# Dressing an antibody for the RimO TRAM domain, one edit at a time

The target is the TRAM domain of RimO from Desulfitobacterium hafniense, an enzyme that modifies ribosomal protein uS12. The binder is an antibody Fv, a heavy and a light variable domain. Everything here, structures and outcomes alike, comes from a structure prediction model rather than from measurement, and real binding may differ.

Target sequence: QRWVGQTLKVLIEEALPDQRWVGRSEGDAPEIDGVVYVDSPGELEIGDFVLVKITRADSYDLMGEVVQ

Starting design: VH: EVQLVESGGGLVQPGGSLRLSCAASEFKFFLYPMSWVRQAPGKGLEWVSVISRGGDTNYADSVKGRFTISRDNSKNTLYLQMNSLRAEDTGVYYCARIAAGAFDYWGQGTLVTVSS VL: DIQMTQSPSSLSASVGDRVTITCQASQDISDRLNWYQQKPGKAPKLLIFDASRPMTGVPSRFSASGSGTDFTFTISSLQPEDIATYYCHQDYDIHPTFGQGTRLEIK

A model of the two together, with the target as the first chain:
Amino acid sequence: QRWVGQTLKVLIEEALPDQRWVGRSEGDAPEIDGVVYVDSPGELEIGDFVLVKITRADSYDLMGEVVQ
Amino acid sequence: EVQLVESGGGLVQPGGSLRLSCAASEFKFFLYPMSWVRQAPGKGLEWVSVISRGGDTNYADSVKGRFTISRDNSKNTLYLQMNSLRAEDTGVYYCARIAAGAFDYWGQGTLVTVSS
Amino acid sequence: DIQMTQSPSSLSASVGDRVTITCQASQDISDRLNWYQQKPGKAPKLLIFDASRPMTGVPSRFSASGSGTDFTFTISSLQPEDIATYYCHQDYDIHPTFGQGTRLEIK
Repeated sequence: QRWVGQTLKVLIEEALPDQRWVGRSEGDAPEIDGVVYVDSPGELEIGDFVLVKITRADSYDLMGEVVQ
Repeated sequence: EVQLVESGGGLVQPGGSLRLSCAASEFKFFLYPMSWVRQAPGKGLEWVSVISRGGDTNYADSVKGRFTISRDNSKNTLYLQMNSLRAEDTGVYYCARIAAGAFDYWGQGTLVTVSS
Repeated sequence: DIQMTQSPSSLSASVGDRVTITCQASQDISDRLNWYQQKPGKAPKLLIFDASRPMTGVPSRFSASGSGTDFTFTISSLQPEDIATYYCHQDYDIHPTFGQGTRLEIK
């Protein structure tokens, strides 16, 4: 998928269990219709932006890891 | 904790229709794809349909053309319109949330019985 | 569709036993495999996602592994409350499928 390997700026919207989070890409990738699932070993804040390196994509959504 | 509550099941004759609802609460419903999964009595789980957060839909072949999934994000509600019901549609229908592909939360289910 | 085959279809074991359930996909699905527990009369519950990652609150006796086509779910020391049917589920493509289920009973 074209986004895999890229770093996106992601607005954190919700926490999931197991150190995962749900976010939406801020204007850097407006054509992404789905969400970005974010792995982070640390606590994130709802409403904050984080940089996420994309590691996988499926038909709807992206998955990635927080970049330090 | 995430809450999903199905309603609208019941007894219906073959060829009839039912509309199922799933009320969602305690999460931002609009963020997630949602799915219906059913289970015939004594049988395994069968995926029925999915709707993306943006409204794109997909269906199992066994229900395509007869069932319509929809969502109303302003009411935090998922729907399944079931038309032209058949005996093999009998089962418990679960509403499920999708997170990164997995069905991470399920409702309690609503029973649909299609019988003469 | 991707076919998911579980083995065994049912099994009976004693408290304290190690229980292993396998799931085989008809094609490579990477790590896109999830495990659910369904207790009698209840909705399924997600236990393991991404082939091996446990959900928060899942007891440590539950574990899983695998990638590609062959996946394993293990209960290291069976407890009475583990009576359930267990399902694998692939989310690799847009038409997700479940294994047929494994019914686990206590002797």

Residues are numbered sequentially along each chain as shown, not by an antibody scheme.

The site is a patch of strands and loops where charges of both signs sit close together. The target's acids E13, E14, D18, D33, D39 and D61 are interspersed with its basic R20, R24 and R56, while L16, P17, V22, V35, Y37, Y60 and M63 offer greasier or aromatic surface. In the starting model, the heavy chain covers E13 and E14 with CDR-H1, reaches the D33 to V35 loop and Y60 with CDR-H2, and meets Y37 with CDR-H3. The light chain covers D18, R20, D39 and R56. Each step below tries an edit on the running best.

## Heavy R97W

Q: Heavy R97, in CDR-H3, only grazes the target's E14 and L16. What happens when this charged side chain becomes a large aromatic one?

A: The modelled interaction gets weaker, so the starting design remains the running best. W97 does settle against L16, and light D50 gains a salt bridge with the target's R56. Those additions would seem helpful, so the contacts don't explain the loss.

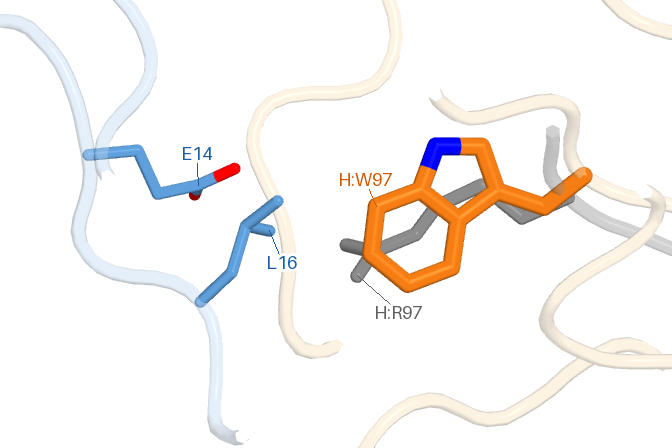
Heavy R97W, with the old side chain in gray, the new one in orange and the target's E14 and L16 in blue. Only one of the repeated predictions is pictured each time, with dashes for its possible hydrogen bonds; some don't hold up in repeat predictions, and the text doesn't count them.

## Heavy F30E

Q: Heavy F30, in CDR-H1, has only slight contact with the target's R24. How does an acid do in place of this greasy ring?

A: The edit is predicted to be advantageous, and F30E joins the running best. E30 itself makes no lasting contact. Around it, heavy R53 turns from the backbone of D33 to a salt bridge with E13 and a hydrogen bond to the backbone of G23, while heavy K28 gives up its own salt bridge with E13. Heavy L31 trades R24 for V22. One plausible reason is that a phenylalanine with little to pack against gains nothing here, whereas a charged residue suits a polar edge.

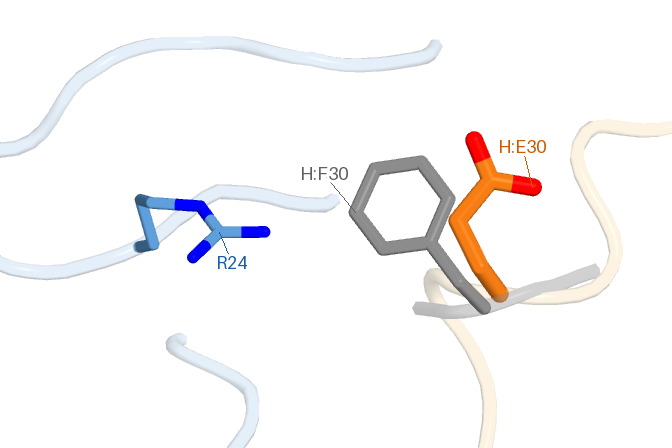
Heavy F30E beside the target's R24.

## Heavy Y32K

Q: Heavy Y32, at the centre of CDR-H1, hydrogen-bonds to the target's E14 and lies against E14, L16 and V22. Can a lysine, whose positive charge might attract E14, take over?

A: In silico it underperforms the running best by a wide margin, and Y32 stays. The model no longer places the binder on the target with any confidence, so there are no new contacts to interpret. The likely problem is the loss of an aromatic surface that covers L16 and V22, which a flexible charged chain cannot replace.

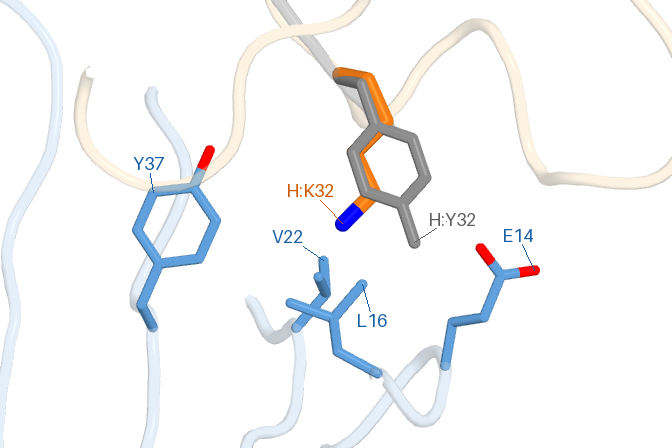
Heavy Y32K laid onto the earlier design's pose, near the target's E14, L16, V22 and Y37.

## Heavy R53M

Q: Heavy R53, in CDR-H2, now forms a salt bridge with the target's E13 and a hydrogen bond to the backbone of G23, and it packs on R24, G34 and V35. Does methionine, long but uncharged, serve as well?

A: By the model, this version is less likely to bind, and the arginine is kept. M53 lies against D33, G34 and V35, without the polar contacts. Heavy K28 picks up the salt bridge with E13, while heavy D56 loses its packing on Y60. The missing polar contacts may contribute, but with K28 compensating at E13 the cause remains uncertain.

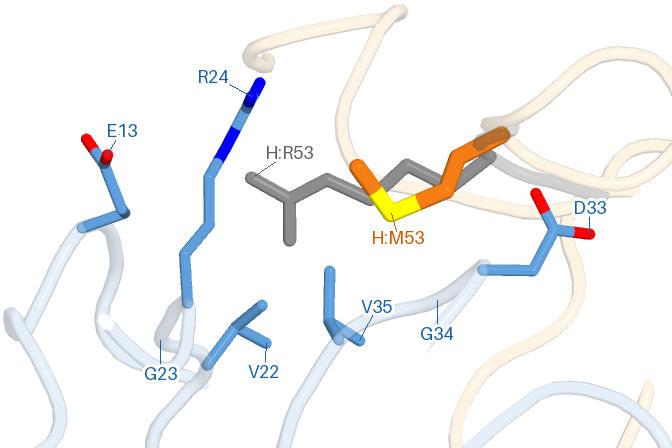
Heavy R53M among the target's E13, V22, G23, R24, D33, G34 and V35.

## Light R32L

Q: Light R32, in CDR-L1, packs on the target's R56 even though both are positively charged. What does a neutral, greasy leucine do there?

A: The edit is predicted to be strongly damaging, so R32 stays in the running best. L32 hardly meets R56. Light D31 and D50 both form salt bridges with R56 instead, and heavy D56 drops its packing on Y60. Relief from like charges would suggest a gain, so the contacts give no full explanation; the lost packing of the longer arginine is one possible factor.

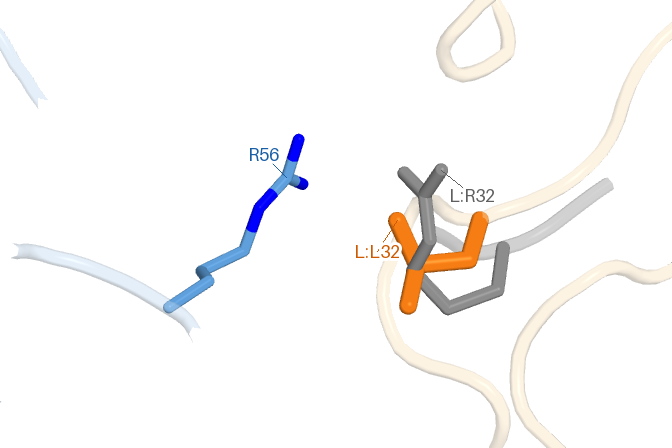
Light R32L beside the target's R56.

## Light R53K

Q: Light R53, in CDR-L2, forms a salt bridge with the target's D39 and a hydrogen bond to the backbone of D18, with the like-charged R20 nearby. Is lysine, which keeps the positive charge, an adequate stand-in?

A: The modelled interaction gets much weaker, and the arginine remains. K53 finds no lasting partner on the target, so both the salt bridge and the hydrogen bond disappear. Positive charge alone seems insufficient here; arginine's larger head group, with more ways to hydrogen-bond, probably matters.

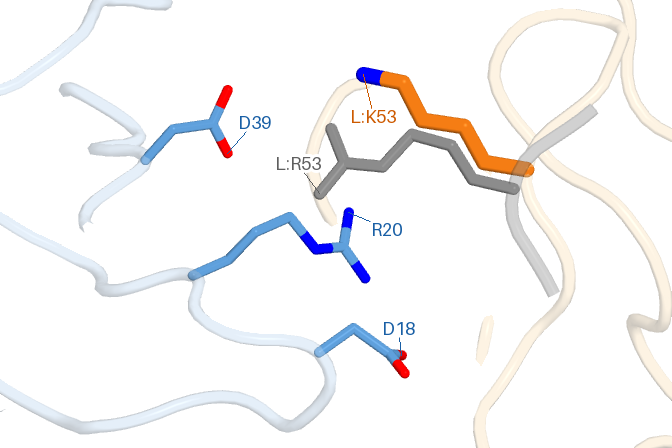
Light R53K near the target's D18, R20 and D39.

## Heavy R53K

Q: Back in CDR-H2, heavy R53 still holds the target's E13 by a salt bridge and the backbone of G23 by a hydrogen bond. Will lysine do better than methionine did against the same arginine?

A: It, too, underperforms the running best in silico, so R53 is retained. K53 hydrogen-bonds to the backbone of D33 and packs on G34 and V35, still close to the like-charged R24. As with methionine, heavy K28 takes over the salt bridge with E13 and heavy D56 loses Y60. Keeping the charge does not preserve the arginine's set of contacts, which may be part of the reason.

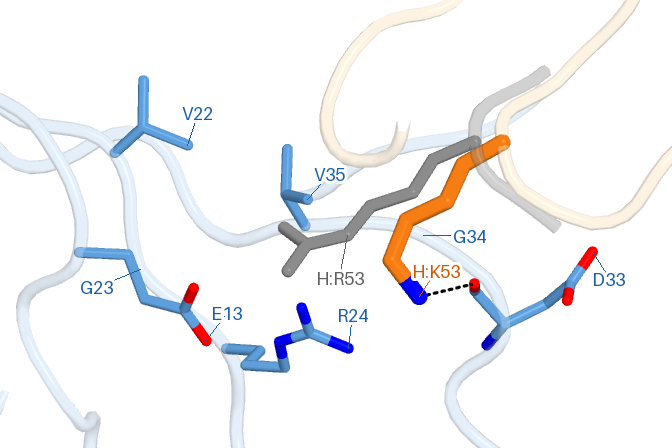
Heavy R53K among the target's E13, V22, G23, R24, D33, G34 and V35.

## Heavy S52A

Q: Heavy S52, in CDR-H2, packs on the target's Y60. What changes if its small side chain loses the hydroxyl and becomes alanine?

A: This is predicted to be damaging, and serine stays. Yet A52 packs on Y60 just as S52 does, and no other contact is seen to change. The contacts offer no explanation, beyond showing that packing on Y60 is not the whole story at this position.

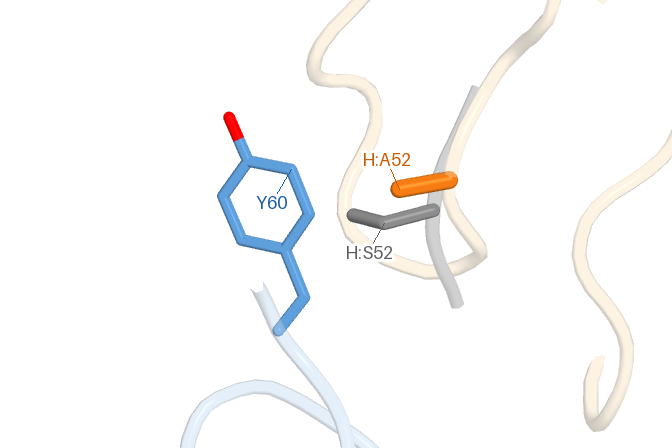
Heavy S52A facing the target's Y60.

## Heavy P33N

Q: Heavy P33, near the end of CDR-H1, brushes the target's V35, Y37 and D61 without a firm hold on any. How does a polar asparagine compare?

A: The edited design outperforms the running best in silico, so P33N is carried forward alongside F30E. N33 makes a hydrogen bond to D61. That is a sensible match: proline's side chain cannot hydrogen-bond, whereas asparagine's can partner an acid.

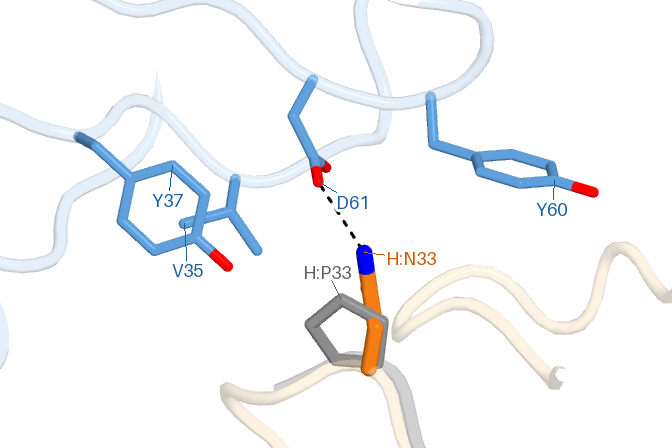
Heavy P33N near the target's V35, Y37, Y60 and D61.

## Light S52T

Q: Light S52, in CDR-L2, has no lasting contact with the target. Does threonine, with one extra methyl group, make a difference?

A: The edit is tolerated, with a predicted result about level with the running best, which stays as it is. T52 makes no lasting contact either. With the target out of reach of both side chains, a neutral result is unsurprising.

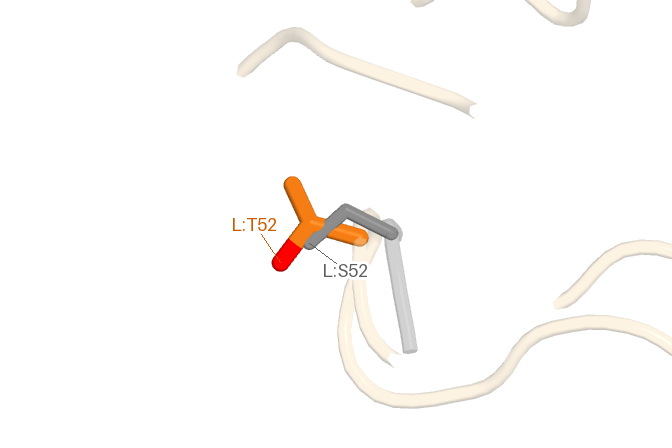
Light S52T, with no target residue close enough to be drawn.

## Heavy Y32S

Q: Heavy Y32 still hydrogen-bonds to the target's E14 and packs on E14, L16 and V22. Can serine, small but able to hydrogen-bond, replace it?

A: The model rates this design less likely to bind, and tyrosine holds its place. S32 merely skims E14. Nearby, heavy L31 no longer packs on E14, and heavy A100 loses its backbone hydrogen bond to Y37. As with lysine, the missing aromatic surface is the probable cause, although here the drop is less severe.

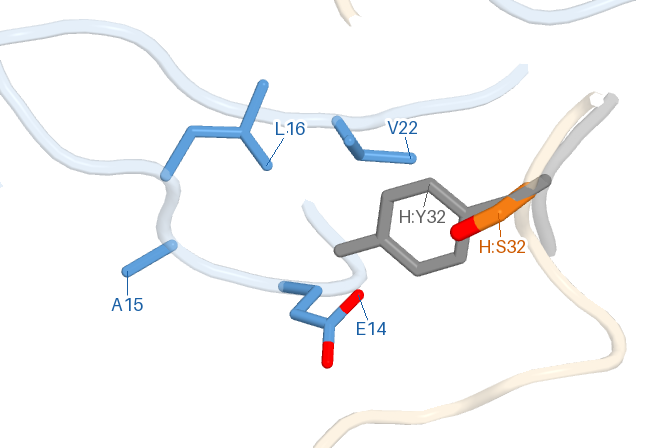
Heavy Y32S near the target's E14, A15, L16 and V22.

## Heavy A100S

Q: Heavy A100, in CDR-H3, packs on the target's Y37 and hydrogen-bonds to it through its own backbone. What does a hydroxyl add?

A: Predicted binding is essentially unchanged, so alanine stays. S100 keeps both contacts with Y37 and adds a hydrogen bond to R56. Any benefit from that bond may be offset by the cost of taking water away from the polar groups.

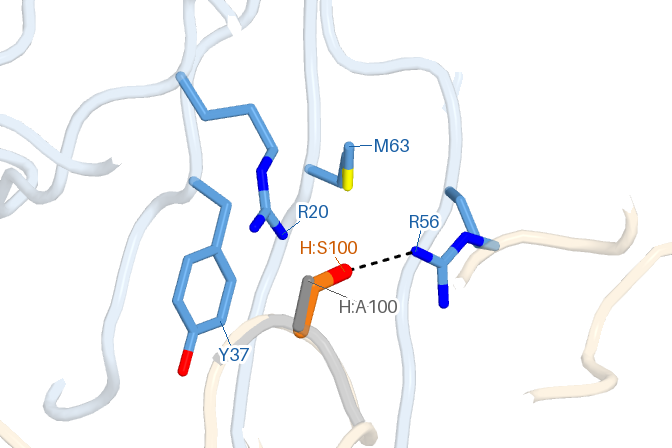
Heavy A100S among the target's R20, Y37, R56 and M63.

## Heavy R53L

Q: Heavy R53 keeps its salt bridge with the target's E13 and its hydrogen bond to the backbone of G23. Methionine and lysine have been tried here; what about leucine, compact and greasy?

A: This time the outcome is about even, and the arginine stays. L53 packs on G34 and V35, heavy K28 again pairs with E13, and two packing contacts go: heavy L31 on E14 and heavy D56 on Y60. Leucine may recover enough nonpolar packing to offset the lost polar contacts. However, methionine also packs there and scored below arginine, in a running best that still had P33, so the difference is unexplained.

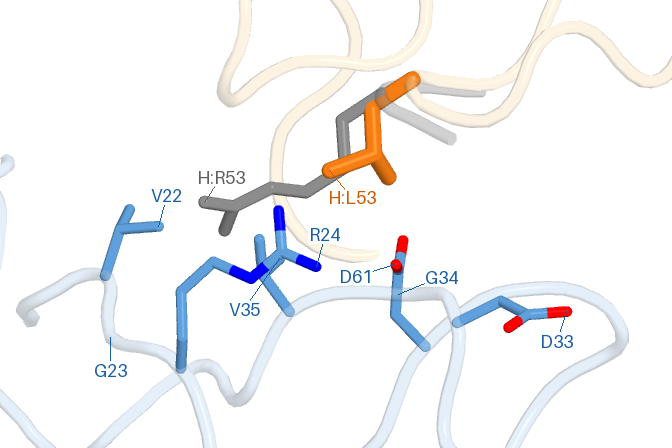
Heavy R53L among the target's V22, G23, R24, D33, G34, V35 and D61.

## Light M55R

Q: Light M55, in CDR-L2, sits at the edge of the interface with only a passing touch on the target's D18. How does a positively charged arginine fare?

A: The modelled interaction gets stronger, and M55R joins F30E and P33N in the running best. R55 touches D18 as lightly as methionine did, so no new contact accounts for the gain. A general attraction between the arginine and the acidic D18 is a reasonable guess, but no more than that.

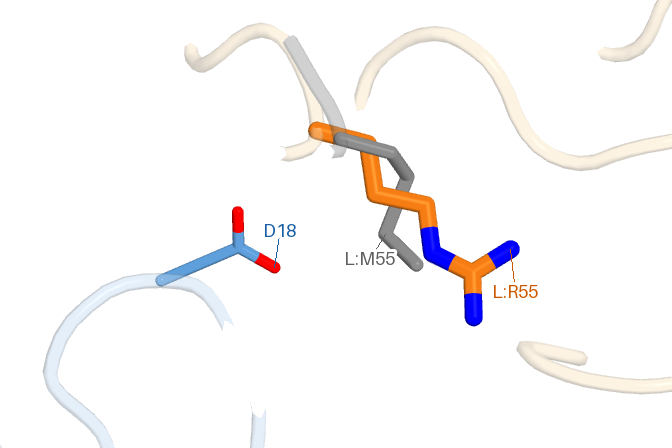
Light M55R near the target's D18.

## Heavy Y105R

Q: Heavy Y105, late in CDR-H3, just reaches the target's P17. Is arginine a workable substitute for the aromatic ring?

A: It is tolerated, with no real change predicted, and tyrosine stays. R105 has the same faint contact with P17. Elsewhere, light D50 gains salt bridges with R20 and R56, while heavy A100 moves its packing from M63 to R20. These shifts bring no net gain in the prediction, perhaps because position 105 itself contributes so little.

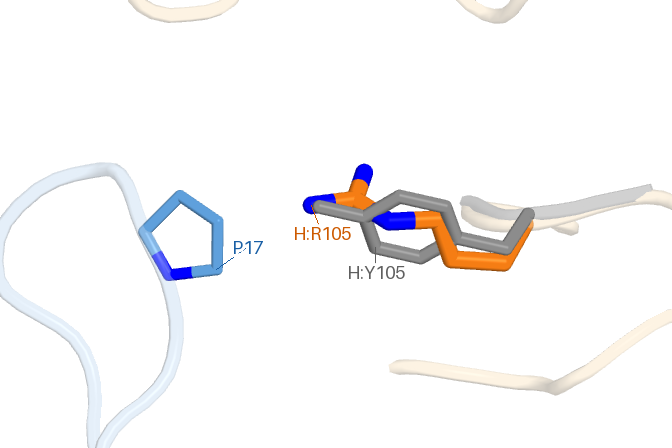
Heavy Y105R beside the target's P17.

## Heavy L31D

Q: Heavy L31, in CDR-H1, packs on the target's E13 and E14, with the basic R24 close by. What does an aspartate do in this mixed neighbourhood?

A: The edit is predicted to be severely damaging, and leucine remains. D31 does form a salt bridge with R24, but it also sits close to E13 and E14, which carry the same charge. Heavy K28 loses its contacts with E14, and heavy Y32 no longer packs on V22. Repulsion from the two glutamates probably outweighs the single favourable pairing.

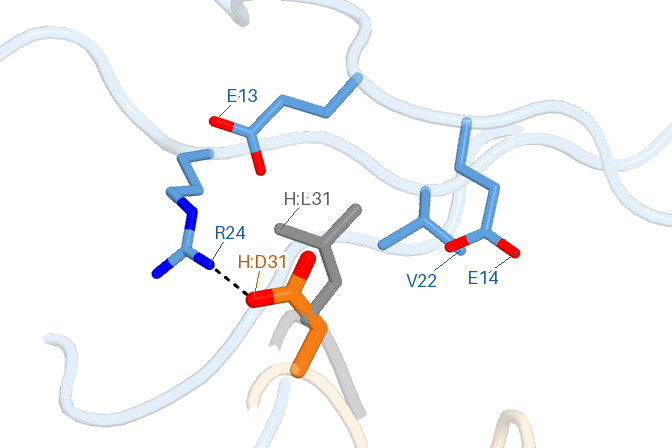
Heavy L31D among the target's E13, E14, V22 and R24.

## Heavy I98N

Q: Heavy I98, in CDR-H3, uses its backbone to hydrogen-bond to the target's Y37. Does a polar asparagine side chain alter that?

A: The result is neutral by the model, and isoleucine stays. N98 only skirts Y37, and the backbone hydrogen bond is gone. Since heavy A100 also holds Y37, the interface may have enough support there to absorb the loss.

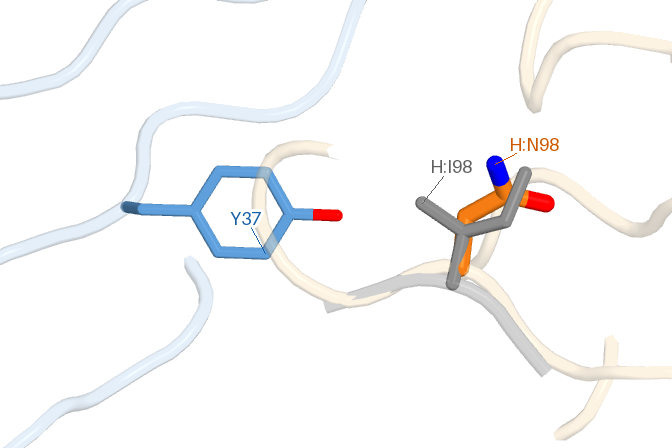
Heavy I98N beside the target's Y37.

## The overall best

The best design combines heavy F30E, heavy P33N and light M55R. It is predicted to be far better than the starting design, and the model is confident in its interface.

Final design: VH: EVQLVESGGGLVQPGGSLRLSCAASEFKFELYNMSWVRQAPGKGLEWVSVISRGGDTNYADSVKGRFTISRDNSKNTLYLQMNSLRAEDTGVYYCARIAAGAFDYWGQGTLVTVSS VL: DIQMTQSPSSLSASVGDRVTITCQASQDISDRLNWYQQKPGKAPKLLIFDASRPRTGVPSRFSASGSGTDFTFTISSLQPEDIATYYCHQDYDIHPTFGQGTRLEIK

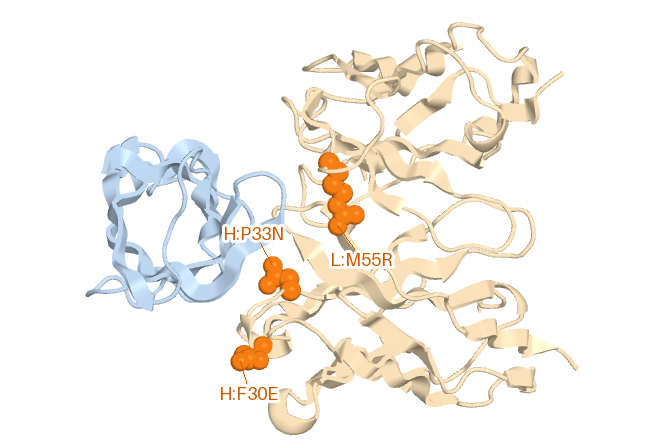
The whole final complex, with the target in pale blue, the binder in pale orange and the side chains that differ from the start as orange spheres.

## What this target wants from a binder

The predictions favor a heavy chain that meets the target's E13, E14, L16 and V22 with a greasy residue at 31 and an aromatic one at 32. Tyrosine at 32 covers nonpolar surface and hydrogen-bonds to E14, and neither lysine nor serine replaces it. An acid at 31 is best avoided, because it faces two glutamates.

On the light chain, they favor arginine at 32, beside the target's R56, and at 53, where it reaches D39 and the backbone of D18. Leucine at the first and lysine at the second both bring large predicted losses. A positive charge at 55, near D18, also looks helpful, though its contacts don't show why.

At heavy 33, a polar side chain that can hydrogen-bond to the target's D61 is favored over proline. At heavy 30, glutamate is favored over phenylalanine, despite having no lasting contact of its own. Heavy 52 favors serine over alanine, for reasons the model leaves unclear, and heavy 97 favors arginine over tryptophan.

Heavy 53 calls for more caution. Arginine is predicted to beat lysine and methionine, but leucine roughly matches it, so neither charge nor greasiness sums up the position. Heavy 98, 100 and 105 and light 52 each accept the one substitution tried, which makes them plausible places for changes needed for other reasons.

The broader lesson is that counting new contacts can mislead. Several edits gain a salt bridge or a hydrogen bond without any predicted benefit, so on a surface this mixed in charge, it pays to ask what each new side chain sits beside and what its arrival displaces.